Q: How does an antibody grip a largely helical surface where greasy side chains sit among acids, bases and polar groups? That is the problem posed by this site on a bacterial bAvd-like domain-containing protein.

The target is: MSSGSIPTVYVQWETFLHWLLDRTEGFPKRLRFTLTSRIDNRALDVFERLVEARYSRDKINLLSAINRDLEILRLLLRIAHDRRALDHRAFDHATVQIDTTGRMIGGWLRQQRQRSNTR

The starting antibody Fv is: VH: EVQLVESGGGLVQPGGSLRLSCAASGFTFNYRYMHWVRQAPGKGLEWVASISASFSLAYYADSVKGRFTISADTSKNTAYLQMNSLRAEDTAVYYCARNGKPDTPIPFGYWGQGTLVTVSS VL: DIQMTQSPSSLSASVGDRVTITCRASQSIDDFLAWYQQKPGKAPKLLIYSADSLQSGVPSRFSGSRSGTDFTLTISSLQPEDFATYYCQQGFVDGITFGQGTKVEIK

In silico complex, binder last:
Amino acid sequence: MSSGSIPTVYVQWETFLHWLLDRTEGFPKRLRFTLTSRIDNRALDVFERLVEARYSRDKINLLSAINRDLEILRLLLRIAHDRRALDHRAFDHATVQIDTTGRMIGGWLRQQRQRSNTR
Amino acid sequence: EVQLVESGGGLVQPGGSLRLSCAASGFTFNYRYMHWVRQAPGKGLEWVASISASFSLAYYADSVKGRFTISADTSKNTAYLQMNSLRAEDTAVYYCARNGKPDTPIPFGYWGQGTLVTVSS
Amino acid sequence: DIQMTQSPSSLSASVGDRVTITCRASQSIDDFLAWYQQKPGKAPKLLIYSADSLQSGVPSRFSGSRSGTDFTLTISSLQPEDFATYYCQQGFVDGITFGQGTKVEIK
Repeated sequence: MSSGSIPTVYVQWETFLHWLLDRTEGFPKRLRFTLTSRIDNRALDVFERLVEARYSRDKINLLSAINRDLEILRLLLRIAHDRRALDHRAFDHATVQIDTTGRMIGGWLRQQRQRSNTR
Repeated sequence: EVQLVESGGGLVQPGGSLRLSCAASGFTFNYRYMHWVRQAPGKGLEWVASISASFSLAYYADSVKGRFTISADTSKNTAYLQMNSLRAEDTAVYYCARNGKPDTPIPFGYWGQGTLVTVSS
Repeated sequence: DIQMTQSPSSLSASVGDRVTITCRASQSIDDFLAWYQQKPGKAPKLLIYSADSLQSGVPSRFSGSRSGTDFTLTISSLQPEDFATYYCQQGFVDGITFGQGTKVEIK
């Protein structure tokens, strides 16, 4: 990435991550070591992979892994909604934020594949 | 209601220093990025610096890197821009800004009214 | 770096006219583009985000569209209060870049 820039994908995911962790803190205690921990860990893994992808030459593999993490998060959050740990409004918000991040990752992948093809 | 109020602008000689402040109300810094964007007289907008208050991660435009330092004091809900080794080309109105929610990455939905910095002999 | 090129640099139009401003990205930025209005002596105001989504409180005469890397802001019926300078801004993945601005003068 260029010197003198801000990784706008960090702004997107960090903002959502804080919101998400606040929401999962309110989940029923019986879900803590199953559903809650899986959601929290997956969301933190996405952030860690975003940081790694910025500095790694293996960006395509990392970005593809993030796409898979986002799909898994969508499913886990739907389960949380079905079990009434997330209300409808919170679930809709999370869906929008994950979809927005997914479009950023998809565009980043296209950019990296184009660079790979022109080398 | 979200409000951002800049202060600390003024007239300074080349090589001098100023510290700008952005006092925020209506939200907490802990979960937000804060930004500085400047506009030279009669010119367009230029991003200057950003900070994540939660992680104290700061990012700078190449034109100011090494001379400017962005910081945040979450206890005072205030962001700062320390400007050192000022040059004539740093003359501008300086705005602080915050992301709009829940939207795209970096649409600046909230802006202060700006503070003028003039670097002149 | 992603460069944003606005056109025209300025235009004059009459109240009631349809006004179109364009912004071209130097590479694909998907729909991660915003439009701002700035009146003299005031801070910029967000009008459009995600290329075509209207910010809350913005009149419906403003609209945005995208065709590939070309983005358009349209004012369907220009009003006296629309005298301003308009900026596009990209925020795709990494970096923040503004277009150079388009000044709209009412005549």

A: It has to cover nonpolar surface while giving partners to the polar groups it takes out of water. Every structure and binding change here comes from computation, not from measurement. Numbering runs sequentially along each chain, with no antibody scheme, and binder residues are marked heavy or light. Each variant is compared with the incumbent, the best design so far.

Q: Is binding to the target worse or better with light F92V?

A: Far worse, by prediction. In the starting design, this CDR-L3 phenylalanine lies against target G107. Glycine leaves room on a helix for a flat ring, which a short, branched valine may be unable to fill. The variant has no reliably modelled complex, however, so that is only an inference. The starting design remains the incumbent.

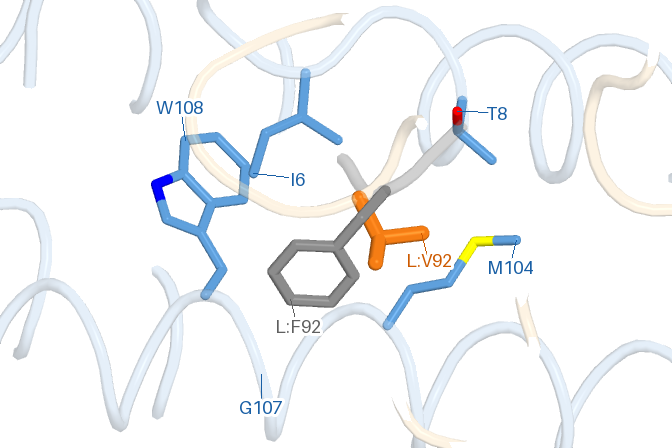
Light F92V near target T8, M104, G107 and W108, with the old side chain gray, the new one orange and target residues blue. These views use one predicted model apiece and draw its polar contacts as dashes; the description keeps to bonds found in a majority of the models.

Q: Is binding better after heavy Y31R and heavy I106L, or not?

A: Predicted to be better, yes. In CDR-H1, arginine keeps the tyrosine's contact with target H18 and adds a salt bridge to D22. In CDR-H3, leucine reaches target V11 and M104 as well as T8, which isoleucine already touches. Elsewhere, contacts form with target R54 and R103, while light V93 loses its backbone hydrogen bonds. Neither mutation can take the credit alone, and both are carried forward.

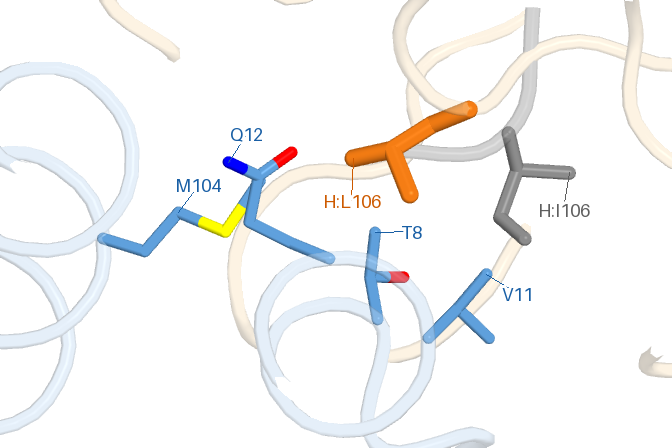
Heavy I106L with target T8, V11, Q12 and M104.

Q: Up, down, or flat: binding after heavy Y59Q and light V93S?

A: Sharply down in the prediction. The CDR-H2 tyrosine rests on target I6, P7 and R54, and the CDR-L3 valine on target W108. Both replacements give up nonpolar surface, a plausible cost, but the variant cannot be placed on the target with confidence and the two effects cannot be separated. Neither is kept.

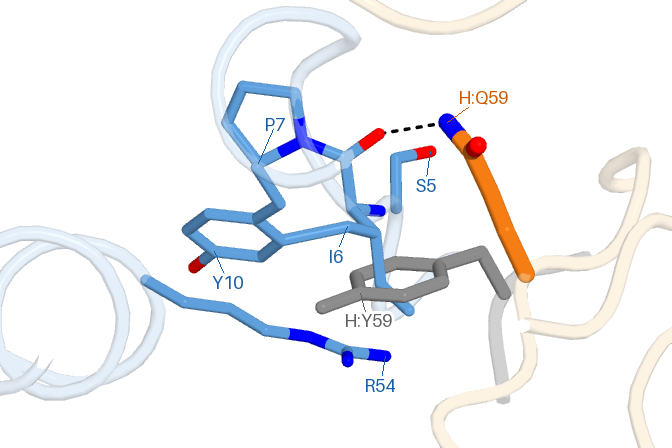
Heavy Y59Q with target I6, P7, Y10 and R54.

Q: Is binding worse or better with light V93M?

A: Computed to be worse. Methionine extends from target W108, the valine's partner, to G107 and Q111, while heavy L106 loses touch with target V11. The longer, flexible side chain may disturb the fit nearby, so touching more residues need not help. Valine stays.

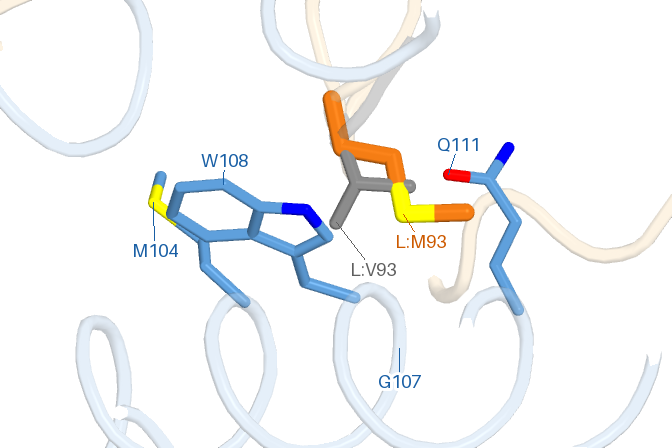
Light V93M with target M104, G107, W108 and Q111.

Q: Does light I96F improve binding, or not?

A: It does, in the prediction. The incumbent's isoleucine in CDR-L3 contacts target I6, whereas phenylalanine covers both I6 and T8. The broader ring probably fills more of the space where the target's loop runs into a helix. This mutation joins the incumbent.

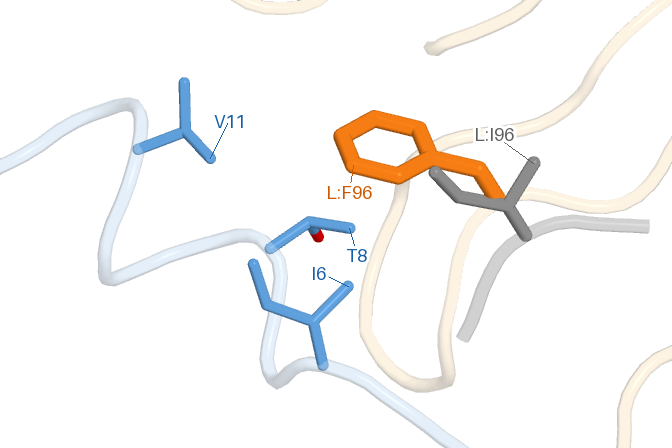
Light I96F with target I6, T8 and V11.

Q: Up, down, or flat after heavy N99T and heavy L106E?

A: Predicted binding goes down. Both sit in CDR-H3. The asparagine only grazes target V11 and T15, and threonine grazes just V11. The leucine nestles against target T8, V11 and M104, where glutamate finds no lasting contact. Putting a charge at this largely nonpolar patch looks the likelier cause, though the pair does not isolate it. Both are dropped.

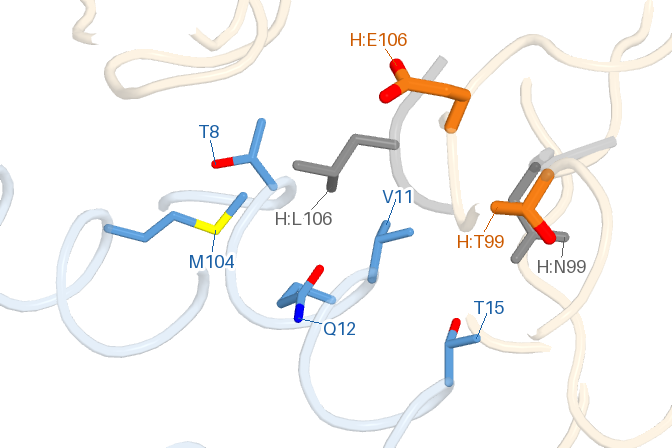
Heavy L106E and heavy N99T with target T8, V11, Q12, T15 and M104.

Q: Is binding worse or better with light G91V?

A: Better, as modelled. The CDR-L3 glycine makes a backbone hydrogen bond to target T8. Valine merely brushes target T8 and M104, and heavy P105 loses its contact with target Q12, so the contacts do not explain the gain. Valine restricts a backbone more than glycine and might steady the loop, but that is conjecture. The variant becomes the incumbent.

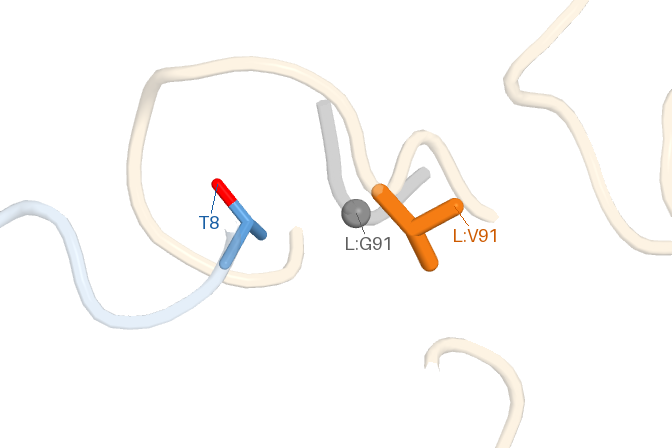
Light G91V beside target T8.

Q: Is binding better after heavy L106E with light Q27T, or not?

A: No, it is predicted to be far worse. Leucine now touches target T8, V11, Q12 and M104, and glutamate holds none of them. In CDR-L1, threonine loses the glutamine's glancing contact with target Q111. Packing against target T15, R54 and R103 also suffers. The glutamate is again the suspect, though again it does not come alone. The incumbent stands.

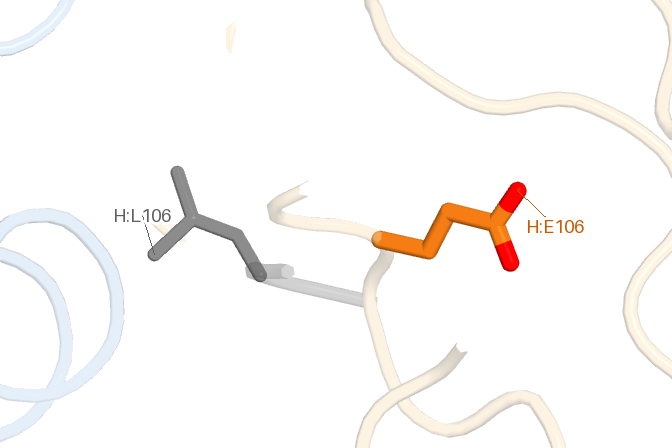
Heavy L106E, with the old binder laid onto the new pose.

Q: Up, down, or flat: binding after heavy Y33F?

A: About flat, by prediction. Either ring in CDR-H1 lies against target Y10, V11 and E14. Removing the hydroxyl costs a hydrogen bond to E14, and light D94 loses one to target Q111. The ring seems to matter more than its hydroxyl, perhaps because that bond only replaces one to water. The incumbent keeps tyrosine.

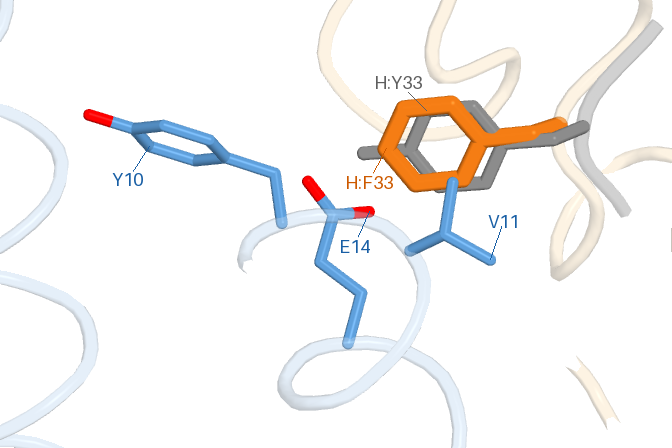
Heavy Y33F with target Y10, V11 and E14.

Q: Is binding worse or better with heavy R31F?

A: Expected to be worse. Phenylalanine still leans on target H18 but cannot make the arginine's salt bridge to target D22. With no other contact changing, this suggests that the charge pair adds something packing alone does not. Arginine stays.

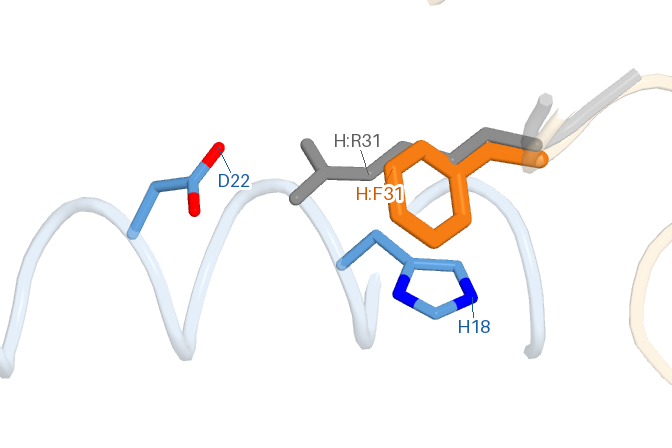
Heavy R31F with target H18 and D22.

Q: Is binding better after heavy L106F, or not?

A: No, the prediction is much worse. Leucine's contacts with target T8, V11, Q12 and M104 vanish, and the ring settles on nothing in their place. Heavy D103 also loses its backbone hydrogen bond to target Q97. Being hydrophobic is apparently not enough here, and a rigid ring may be the wrong shape. Leucine is retained.

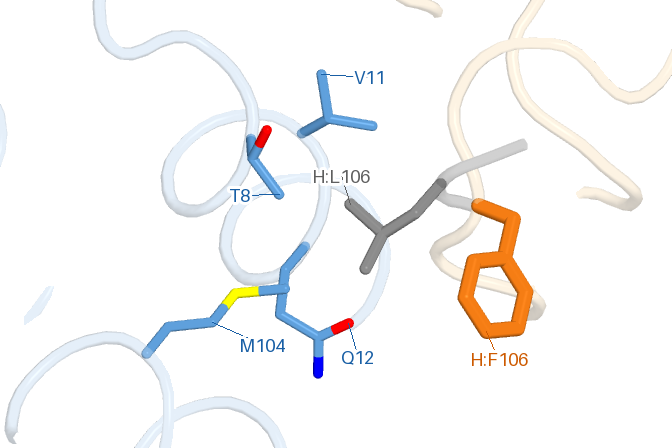
Heavy L106F with target T8, V11, Q12 and M104.

Q: Does binding go up, go down, or stay flat with heavy F55H?

A: Down, as computed. This CDR-H2 phenylalanine spans target E14, H18 and F47. Histidine exchanges that packing for a hydrogen bond to E14, while heavy L57 and heavy A58 let go of target R54. The polar bond seems a poor trade for a larger nonpolar face, and the mutation is discarded.

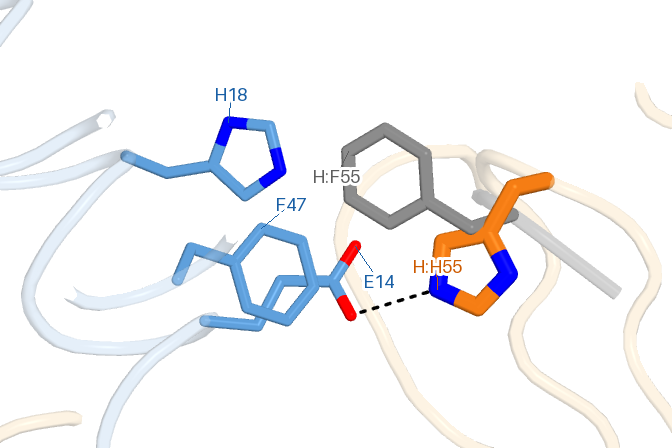
Heavy F55H with target E14, H18 and F47.

Q: Is binding worse or better with heavy L106Y?

A: Far worse in the prediction. Like phenylalanine, tyrosine fails to keep leucine's hold on target T8, V11, Q12 and M104, and the bond from heavy D103 to target Q97 disappears again. The two rings together suggest a space suited to a medium-sized aliphatic side chain. The incumbent is unchanged.

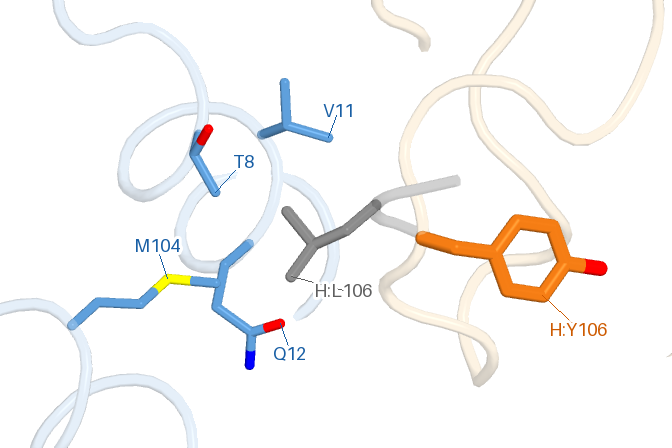
Heavy L106Y with target T8, V11, Q12 and M104.

Q: Is binding better after light D94A, or not?

A: No, modelled binding is far worse. The CDR-L3 aspartate hydrogen-bonds to target Q111, whereas alanine just skims target S5 and I6. That bond alone hardly explains the drop, since it also disappears with heavy Y33F at little cost. Heavy-chain contacts with target P7, R54 and Q97 are lost too, suggesting a wider shift in how the Fv sits. Aspartate stays.

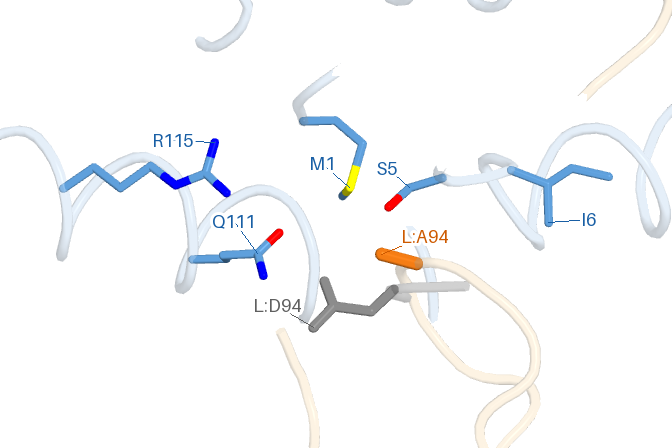
Light D94A with target S5, I6, Q111 and R115.

Q: Up, down, or flat: binding after heavy F55M and light F32L?

A: Down, by prediction. Methionine keeps target F47 but gives up E14 and H18. Leucine in CDR-L1 keeps target T100 and M104 but gives up R103, which also loses its salt bridge with light D31. Each replacement covers less than the ring did, so either could be responsible. Neither is carried forward.

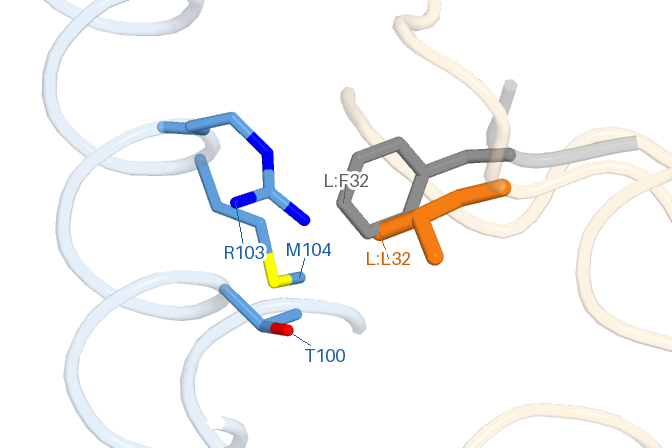
Light F32L with target T100, R103 and M104.

Q: Is binding worse or better with heavy R31L and heavy Y59H?

A: Worse, as modelled. Leucine touches target H18 but cannot pair with D22. Histidine retains target P7 and Y10 and bonds to S5, yet loses the tyrosine's packing on I6 and R54 and its hydrogen bond to R54. The missing salt bridge echoes heavy R31F, though both mutations may contribute. The incumbent holds.

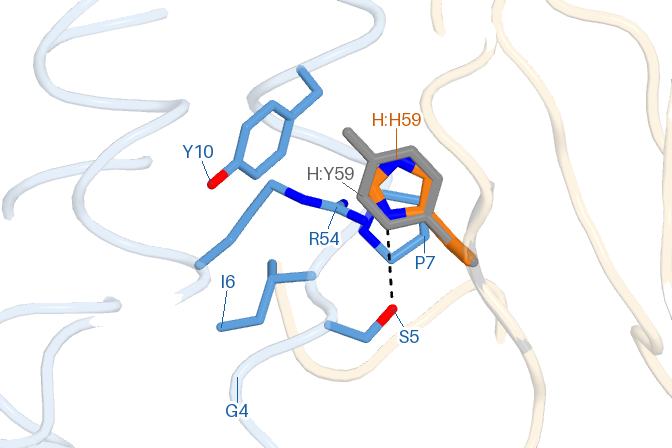
Heavy Y59H with target S5, I6, P7, Y10 and R54.

Q: Does heavy Y33D make binding better, or not?

A: No, it is predicted to be much worse. Tyrosine covers target Y10, V11 and E14 and bonds to E14, while aspartate reaches only V11. Heavy F55 also comes away from target E14 and F47. Since phenylalanine is tolerated here, the likely causes are losing the ring and placing a negative charge near E14. Tyrosine stays.

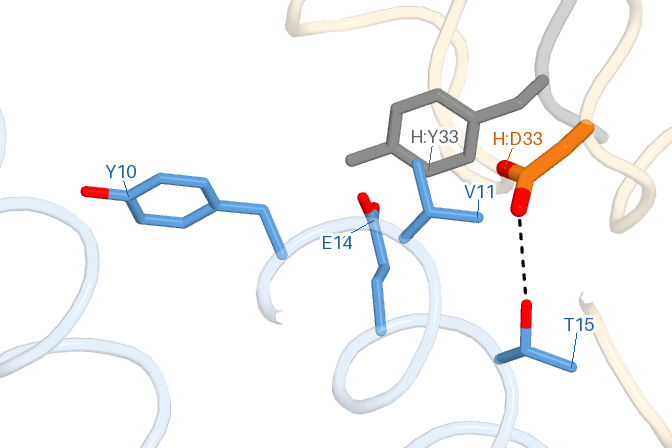
Heavy Y33D with target Y10, V11, E14 and T15.

Q: Which design comes out best overall?

A: The one carrying heavy Y31R, heavy I106L, light I96F and light G91V. It is predicted to bind far better than the start, and its interface is modelled with confidence.

Its sequence is: VH: EVQLVESGGGLVQPGGSLRLSCAASGFTFNRRYMHWVRQAPGKGLEWVASISASFSLAYYADSVKGRFTISADTSKNTAYLQMNSLRAEDTAVYYCARNGKPDTPLPFGYWGQGTLVTVSS VL: DIQMTQSPSSLSASVGDRVTITCRASQSIDDFLAWYQQKPGKAPKLLIYSADSLQSGVPSRFSGSRSGTDFTLTISSLQPEDFATYYCQQVFVDGFTFGQGTKVEIK

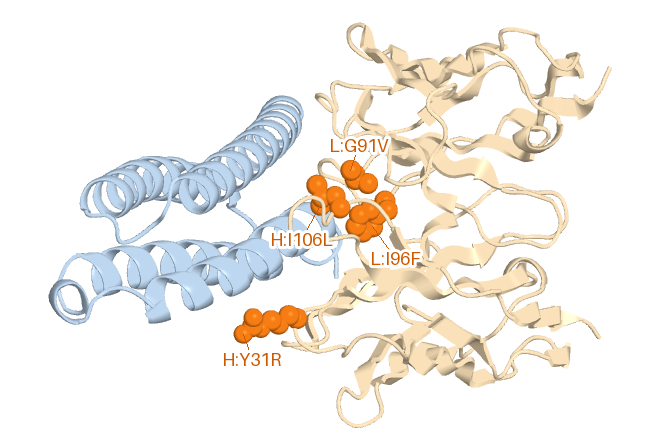
The whole final complex, with the target pale blue, the binder pale orange and the side chains that differ from the start as orange spheres.

Q: What does this target want from a binder?

A: On the heavy chain, the predictions favor leucine at 106, fitted against target T8, V11, Q12 and M104, and arginine at 31, paired with target D22. They favor an aromatic ring at heavy 33, with or without the hydroxyl, and phenylalanine at heavy 55 across target E14, H18 and F47. Tyrosine at heavy 59 looks useful against target P7 and R54, though that evidence comes only from paired mutations.

On the light chain, they favor phenylalanine at 92 over target G107 and at 96 beside target T8. Valine suits light 91, for unclear reasons, and light 93, against target W108, while light 94 does best keeping its aspartate. Light F32 and the neighboring light D30 and D31 give target R103 a ring and negative charges, although no variant isolates their roles.

The predictions argue against aromatic rings, and probably glutamate, at heavy 106, against aspartate at heavy 33, and against methionine at light 93. They also disfavor giving up the salt bridge to target D22 or shrinking the rings that lie on the helices. A side chain that matches the local shape and charge is expected to serve better than one that simply adds bulk or another hydrogen bond.